# Reading a nanobody interface on a pilus chaperone

The surface this nanobody covers is a stretch of beta strands and adjoining loops, where hydrophobic side chains lie beside polar and positively charged ones. It belongs to a Gram-negative pili assembly chaperone domain protein from Sutterella sp. KLE1602.

Target sequence: MTLQKALVAGVLSLLLTASQASSGGFQLDRSRVLFEEGKTSVSFGVSNHYDAPALAKASVMNFDGTPSTAFASSPSIFQIPPKSTSQAQVVLLEQLPQDRESVFWLRVTTILANGNKAEQGNTIEFALAQRIKLFYRPKGLDEKCSGAAEQIRWEPTKTGIKAVNPSKVSMSLVNLKSSAKTFPIKDIVLPLSEKEWKLDVKPRDIVSFSYIDELGNHVEVPLNQK

Starting nanobody: QVQLQESGGGLVQPGGSLRLSCTASESMISFVNVGWYRQISGKERELVARINFLGDSTDYSDSVKGRFTITRDNTKNTVYLQMNSLKRGDTAVYYCNALLLIDPGSRNIWGQGTQVTVSS

Co-folded model of the target and the binder:
Amino acid sequence: MTLQKALVAGVLSLLLTASQASSGGFQLDRSRVLFEEGKTSVSFGVSNHYDAPALAKASVMNFDGTPSTAFASSPSIFQIPPKSTSQAQVVLLEQLPQDRESVFWLRVTTILANGNKAEQGNTIEFALAQRIKLFYRPKGLDEKCSGAAEQIRWEPTKTGIKAVNPSKVSMSLVNLKSSAKTFPIKDIVLPLSEKEWKLDVKPRDIVSFSYIDELGNHVEVPLNQK
Amino acid sequence: QVQLQESGGGLVQPGGSLRLSCTASESMISFVNVGWYRQISGKERELVARINFLGDSTDYSDSVKGRFTITRDNTKNTVYLQMNSLKRGDTAVYYCNALLLIDPGSRNIWGQGTQVTVSS
């Protein structure tokens, strides 16, 4: 079993224990999908914690939010029985760039058949959309999130700060910290790209930043020696 | 765009029967529920009957329970409303409605309506 599969199982276990104390009734079994070159498909699970059956629709979006032609879910529409988990697959349909990682979104929209209440005459029919990152990683890039994190450059702009990602893999940022403040930036800097935010912080004042790696781990990177 | 087409309306005497049909322009695989509403002249549109995507749960208004039956045939992309023991108070325009699972969210879609008139 790959390390990625072990982490996904661990994340699912944590989400299941948290569900007894949280509000969510539909749960994906992972926080991201890593689609490595050479695979034909990657499976994901959707859990229904309600007592009623649910209908789910899964689709893949380009990074800009438009529908993707590069991937499909199989099945794209499926039922999830009460108190159970249904499986679907992300299937690659097109050739993608081999010189860098590509980033997409997997979106799963779920709705209960009879609502989430058993009261007479009351049916709650709200669709819940959940979106997780989908990464396509070519063979031979010879880079990982940790290496990409070491290459990130923080530069000032007229109105704030930017991150420059010269690496071939994407950087899923969580926050940026100064000695005084934490700036939640929850954003992706694409491979060979840059991203800017209107934040009142200078690069030299950054003590750390954090990112999410391939396995879904939250990783903090100190910068106070720069 | 998914469209709903109603048929089967008409004039019937009290105590008579009609069967309404609502045919979808494509597969009903993403229809969370499908149902019938009616608008009696001078009143707001009201639920008559509704059936979920499994066909195992139905809702009926109290005024039609025991007289009307909703069924779903996914192979024909059609929902039926069998109306028995019709009363003059059942005179209305009957509308098909479906709750469609879309990405993201959901959307109600409506047919154009079919007239049912119960008169001697």

All structures and binding effects here are computed, and none has been tested by experiment. Numbering runs sequentially along each chain, with no antibody scheme.

At the start, the binder's CDR1 sets I29 against target I77 and V32 against target I111. In CDR2, F53 lies across target P53, A54, L55, Q79 and A113. In CDR3, L101 rests on target L55, A56, K57, T109 and I111, while D103 meets target K57, S59, R107 and T109. Each variant changes the binder and is compared with the baseline, the best design so far.

## 1. What does L54->V do in CDR2?

Result: The change is predicted to strengthen binding, and V54 enters the baseline. Both leucine and valine pack against target P53, so the contacts do not explain the gain. The shorter hydrophobic side chain may simply fit more easily beside the proline ring.

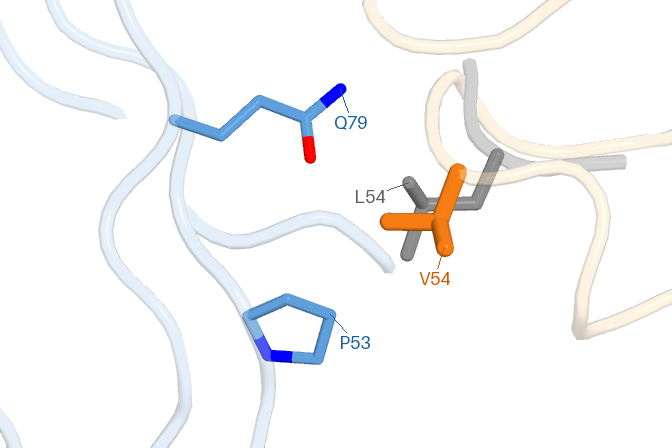
L54->V near target P53 and Q79, with the old side chain in gray, the new one in orange and target residues in blue. The close-ups each come from a single predicted structure, whose polar contacts are dashed; some don't hold up in repeat predictions, and the text doesn't count them.

## 2. How does R50->Y/L99->Y fare across CDR2 and CDR3?

Result: The calculation strongly disfavors the pair, and the baseline stands. Binder R50 has no stable target contact in the baseline, and L99 only grazes target I111. With the tyrosines, the nanobody finds no reliable binding position. Either ring might disturb the binder's own loops, but their effects cannot be separated.

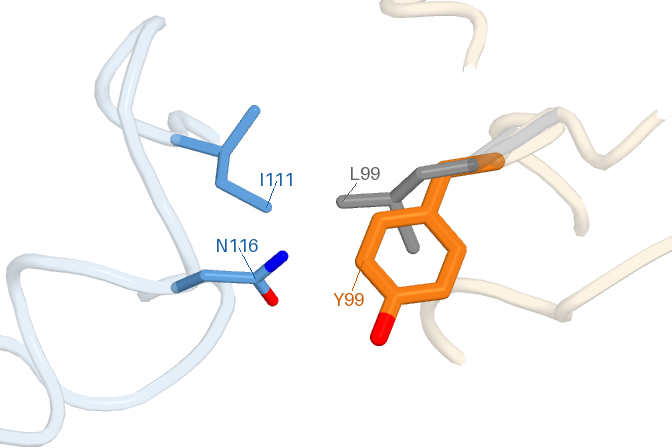
L99->Y near target I111 and N116, with the variant laid onto the earlier design's pose.

## 3. What happens with V54->P in CDR2?

Result: Binding is predicted to weaken sharply, so valine stays. The new proline still touches target P53, but its neighbor, binder F53, loses contact with that residue. Proline restricts the backbone and may shift the aromatic ring next door.

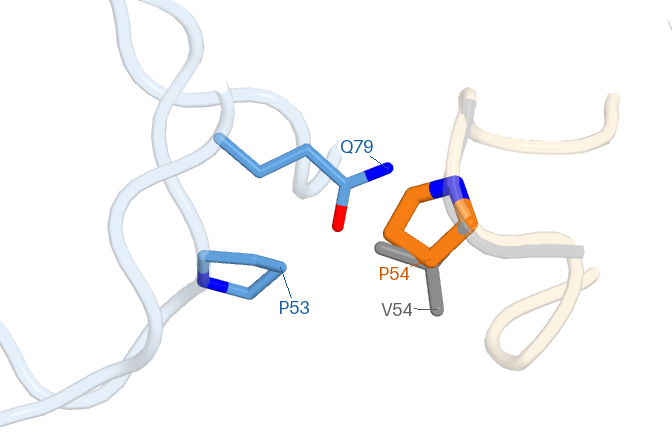
V54->P beside target P53 and Q79.

## 4. What comes of F31->R/L101->K in CDR1 and CDR3?

Result: This variant is heavily disfavored by the calculation and is set aside. In the baseline, binder F31 brushes target L55, and L101 packs on target L55, A56, K57 and I111. The variant docks differently: R31 hydrogen bonds to target S47, H49 and the K83 backbone, while K101 bonds to the target G24 backbone.

Lysine plausibly suits the old leucine site poorly, since it would put a positive charge among hydrophobic groups and beside another lysine. The arginine may contribute to the move as well.

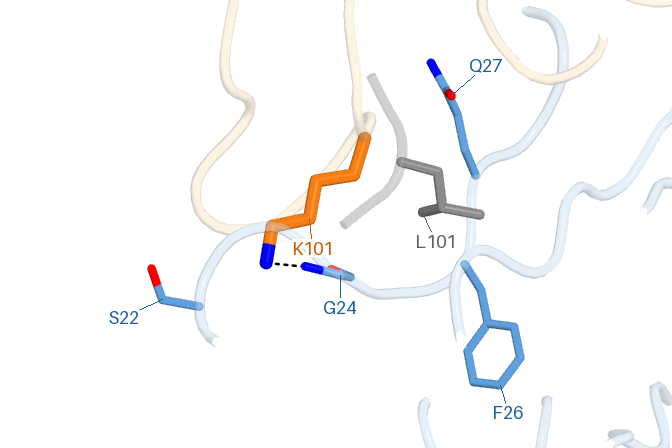
L101->K near target S22, G24, F26 and Q27, with the old binder laid onto the new pose.

## 5. How does CDR3 respond to L99->K/G105->Q?

Result: Predicted binding is much weaker, and neither change is kept. The original residues touch the target only lightly, L99 at I111 and G105 at T109 and A127, yet the variant has no dependable docked arrangement. The loop may need glycine's flexibility or leucine's hydrophobicity to hold its shape; this pair cannot tell us which.

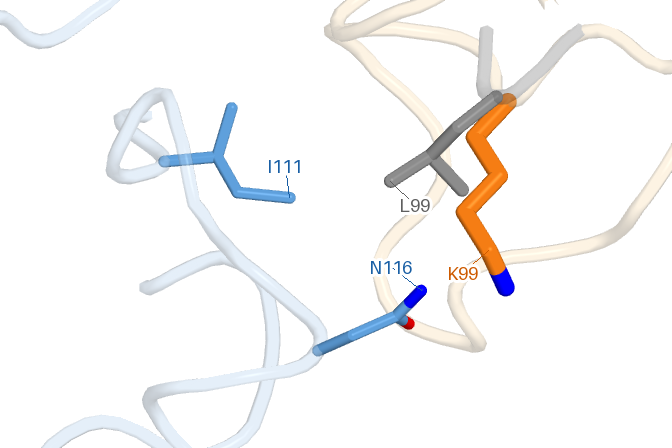
L99->K near target I111 and N116, with the variant laid onto the earlier design's pose.

## 6. What follows from N52->I/D103->M in CDR2 and CDR3?

Result: The pair is predicted to weaken binding greatly and is dropped. In the baseline, binder N52 rests against target A113. Binder D103 forms a salt bridge with target R107, a backbone hydrogen bond with the same residue, and hydrogen bonds with target S59 and T109.

The variant's placement is uncertain. Methionine cannot supply a salt bridge, which is a likely cost, although the isoleucine could also matter.

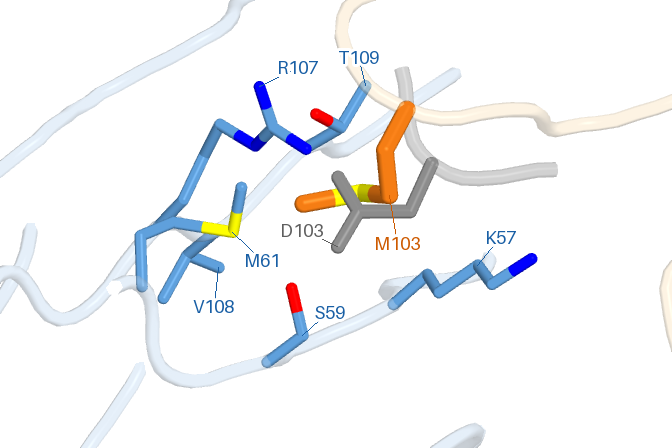
D103->M among target K57, S59, M61, R107, V108 and T109.

## 7. What is the effect of I29->F/D103->W in CDR1 and CDR3?

Result: The calculation disfavors this variant by a wide margin, leaving the baseline as it is. Binder I29 normally packs on target I77, and D103 occupies the polar site by target R107. With both made aromatic, no convincing complex emerges. Tryptophan removes the negative charge and adds considerable bulk, but the phenylalanine's share is unknown.

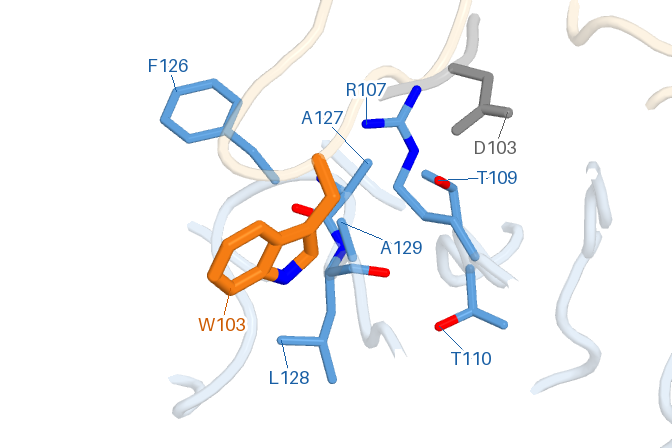
D103->W near target R107, T109, T110 and F126 through A129, with the variant laid onto the earlier design's pose.

## 8. Where does I102->L/P104->D take CDR3?

Result: The pair is favored by the calculation, and both changes join the baseline. Binder L102 skims target K57 and T109, where isoleucine skimmed only T109. Binder D104 packs against target R107, as proline did.

The clearer difference is at the unchanged D103 between them. It trades its salt bridge with target R107 for one with K57, loses its hydrogen bond to target S59, and gains a backbone hydrogen bond with target T109. Extra negative charge may suit this basic patch, or the loop may settle better, but neither change can be credited alone.

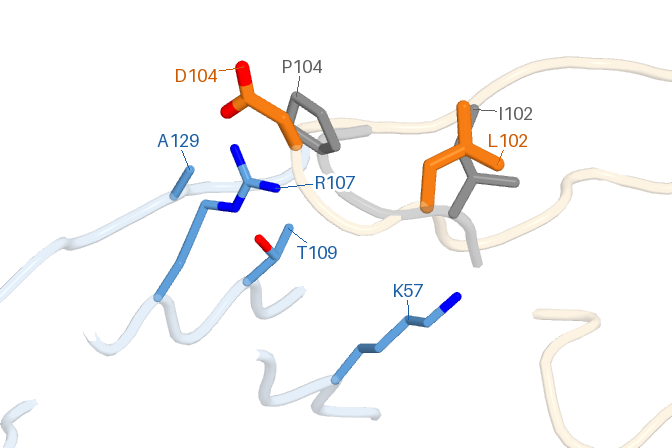
I102->L/P104->D beside target K57, R107, T109 and A129.

## 9. What does D103->T do in CDR3?

Result: A large loss of binding is predicted, and aspartate remains. Threonine still touches target K57 and keeps the backbone hydrogen bond with target T109. However, the salt bridge to K57 and the backbone bond with target R107 both disappear. This change isolates position 103 and suggests that a small polar side chain is not enough without the negative charge.

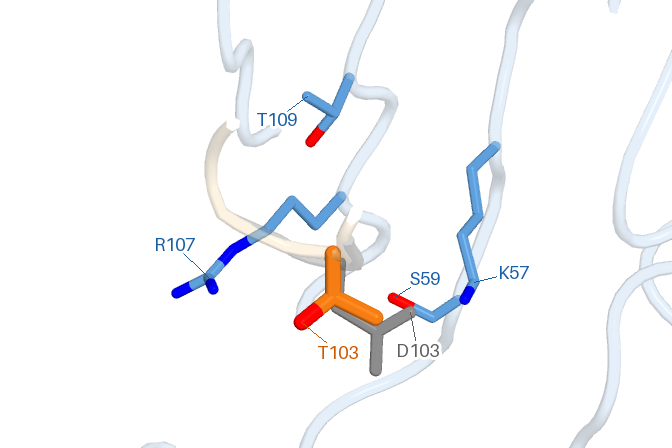
D103->T among target K57, S59, R107 and T109.

## 10. How does the binder's S57->K play out in CDR2?

Result: Predicted binding is essentially unchanged, so the baseline keeps serine. Serine just reaches target N114, whereas the longer lysine packs against it. The added contact brings no evident benefit, perhaps because it fails to offset the cost of restraining a flexible side chain.

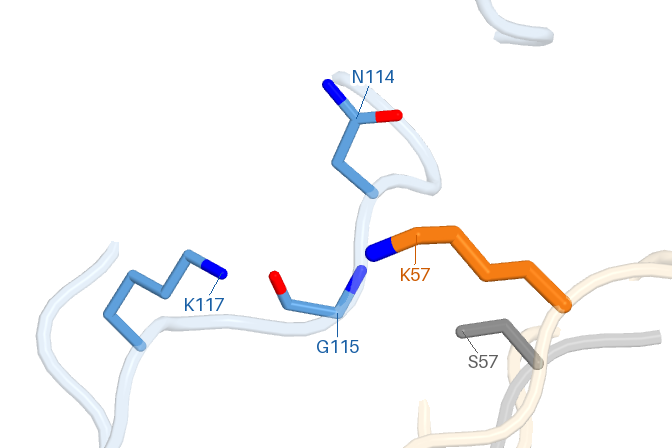
Binder S57->K near target N114, G115 and K117.

## 11. What happens with S106->G in CDR3?

Result: The change is disfavored by the calculation and is not carried forward. Serine lightly touches target I111, E125 and A127, while glycine retains only the touch on I111. Removing the side chain gives up a little packing and may leave the loop too mobile.

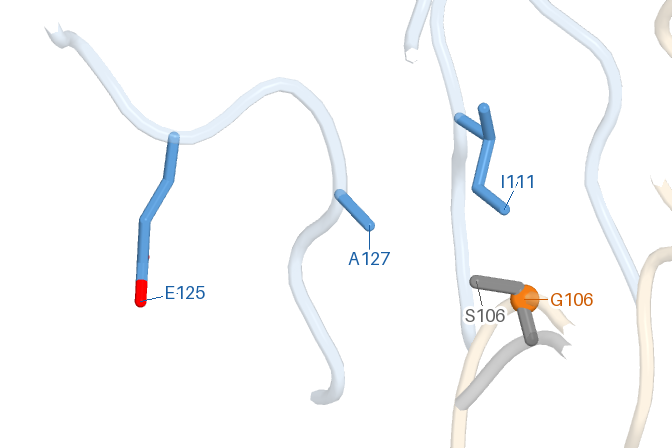
S106->G near target I111, E125 and A127.

## 12. How does D103->R fare in CDR3?

Result: Arginine is predicted to weaken binding severely, and D103 stays. Aspartate pairs with target K57 and makes backbone hydrogen bonds with target R107 and T109, whereas the arginine variant cannot be placed with confidence. A long, positive side chain is probably repelled by K57 and R107. Every replacement tried here removes the negative charge, and every such variant fares much worse.

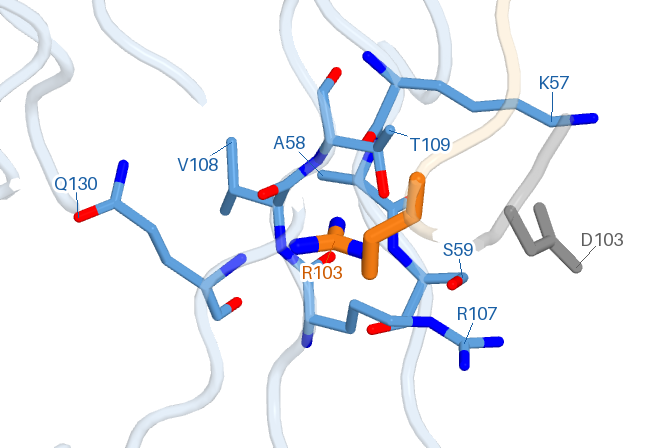
D103->R near target K57, A58, S59, R107, V108, T109 and Q130, with the variant laid onto the earlier design's pose.

## 13. What does I29->L do in CDR1?

Result: The calculation rates the two about equally, and isoleucine is retained. Leucine packs on target I77 just as isoleucine does. They share size and hydrophobicity, and this contact appears indifferent to where the side chain branches.

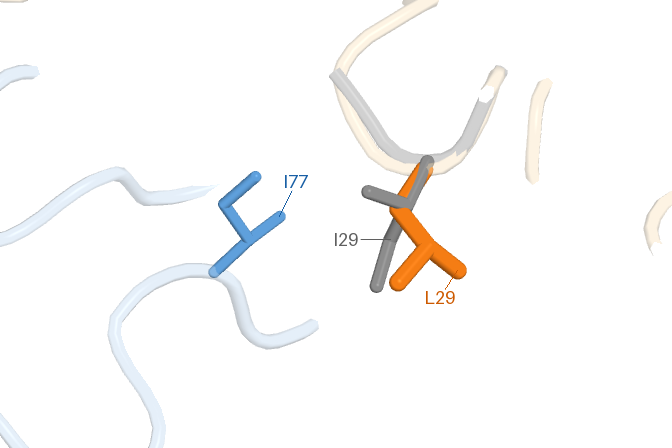
I29->L against target I77.

## 14. What comes of I29->S in CDR1?

Result: Binding is predicted to weaken, so I29 stays. The small, polar serine only brushes target L55 and I77. CDR2 shifts too: binder F53 stops packing on target P53, A54 and L55 and gains a backbone hydrogen bond with target Q79, while binder V54 picks up target A54 and L55. Hydrophobic bulk at position 29 may therefore help seat the neighboring loop as well as cover I77.

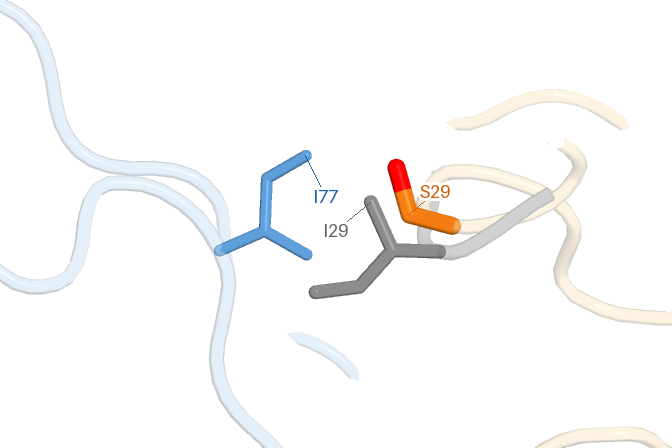
I29->S against target I77.

## 15. How does CDR3 respond to S106->A?

Result: Alanine is favored by the calculation and enters the baseline. It keeps serine's light contacts with target I111 and A127 and loses the one with E125, which does not itself explain the gain. A methyl group may suit those nonpolar neighbors better than a hydroxyl, while restraining the backbone more than glycine can.

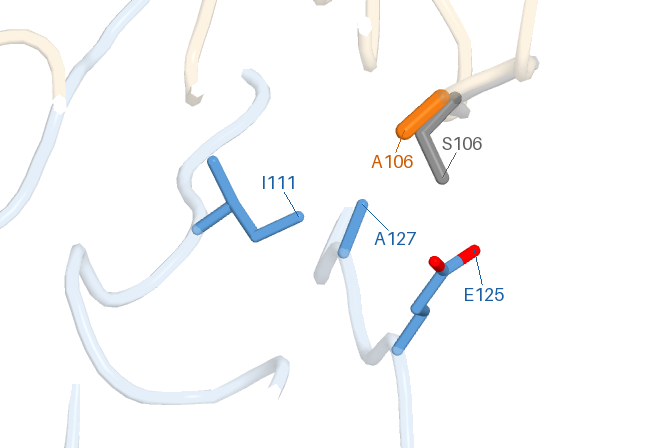
S106->A near target I111, E125 and A127.

## What this target wants from a binder

The best design overall carries L54->V/I102->L/P104->D/S106->A. Its modeled interface is confident, and it is predicted to bind much more strongly than the starting nanobody.

Final nanobody: QVQLQESGGGLVQPGGSLRLSCTASESMISFVNVGWYRQISGKERELVARINFVGDSTDYSDSVKGRFTITRDNTKNTVYLQMNSLKRGDTAVYYCNALLLLDDGARNIWGQGTQVTVSS

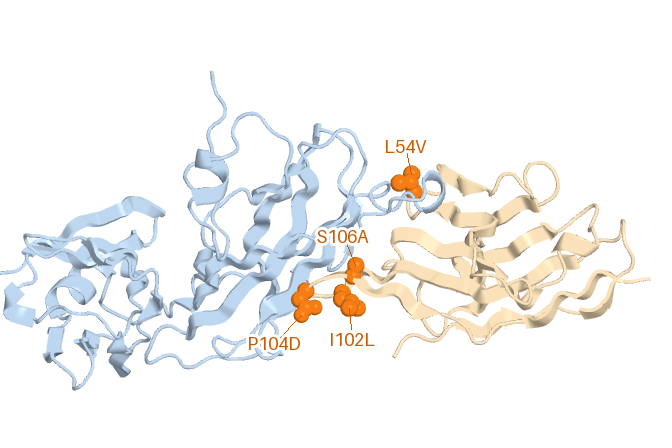
The final complex, with the target in pale blue, the binder in pale orange and side chains that differ from the start as orange spheres.

The predictions favor hydrophobic packing next to a charged anchor. Binder L101 covers target L55, A56, K57 and I111, and binder F53 spreads over target P53, A54, L55, Q79 and A113. Binder V32 meets target I111, and L99 meets target E125. These residues carry much of the modeled interface, though none was changed on its own. The anchor is binder D103, with its salt bridge to target K57 and backbone hydrogen bonds to target R107 and T109, flanked by L102 and D104, which are favored as a pair.

Elsewhere on the binder, the calculation prefers isoleucine or leucine at 29, valine at 54 and alanine at 106. It argues against serine at 29, proline at 54, glycine at 106 and, most consistently, losing the aspartate at 103. Lysine at 99 or 101 and tyrosine at 99 also deserve caution, although each was disfavored only alongside another change.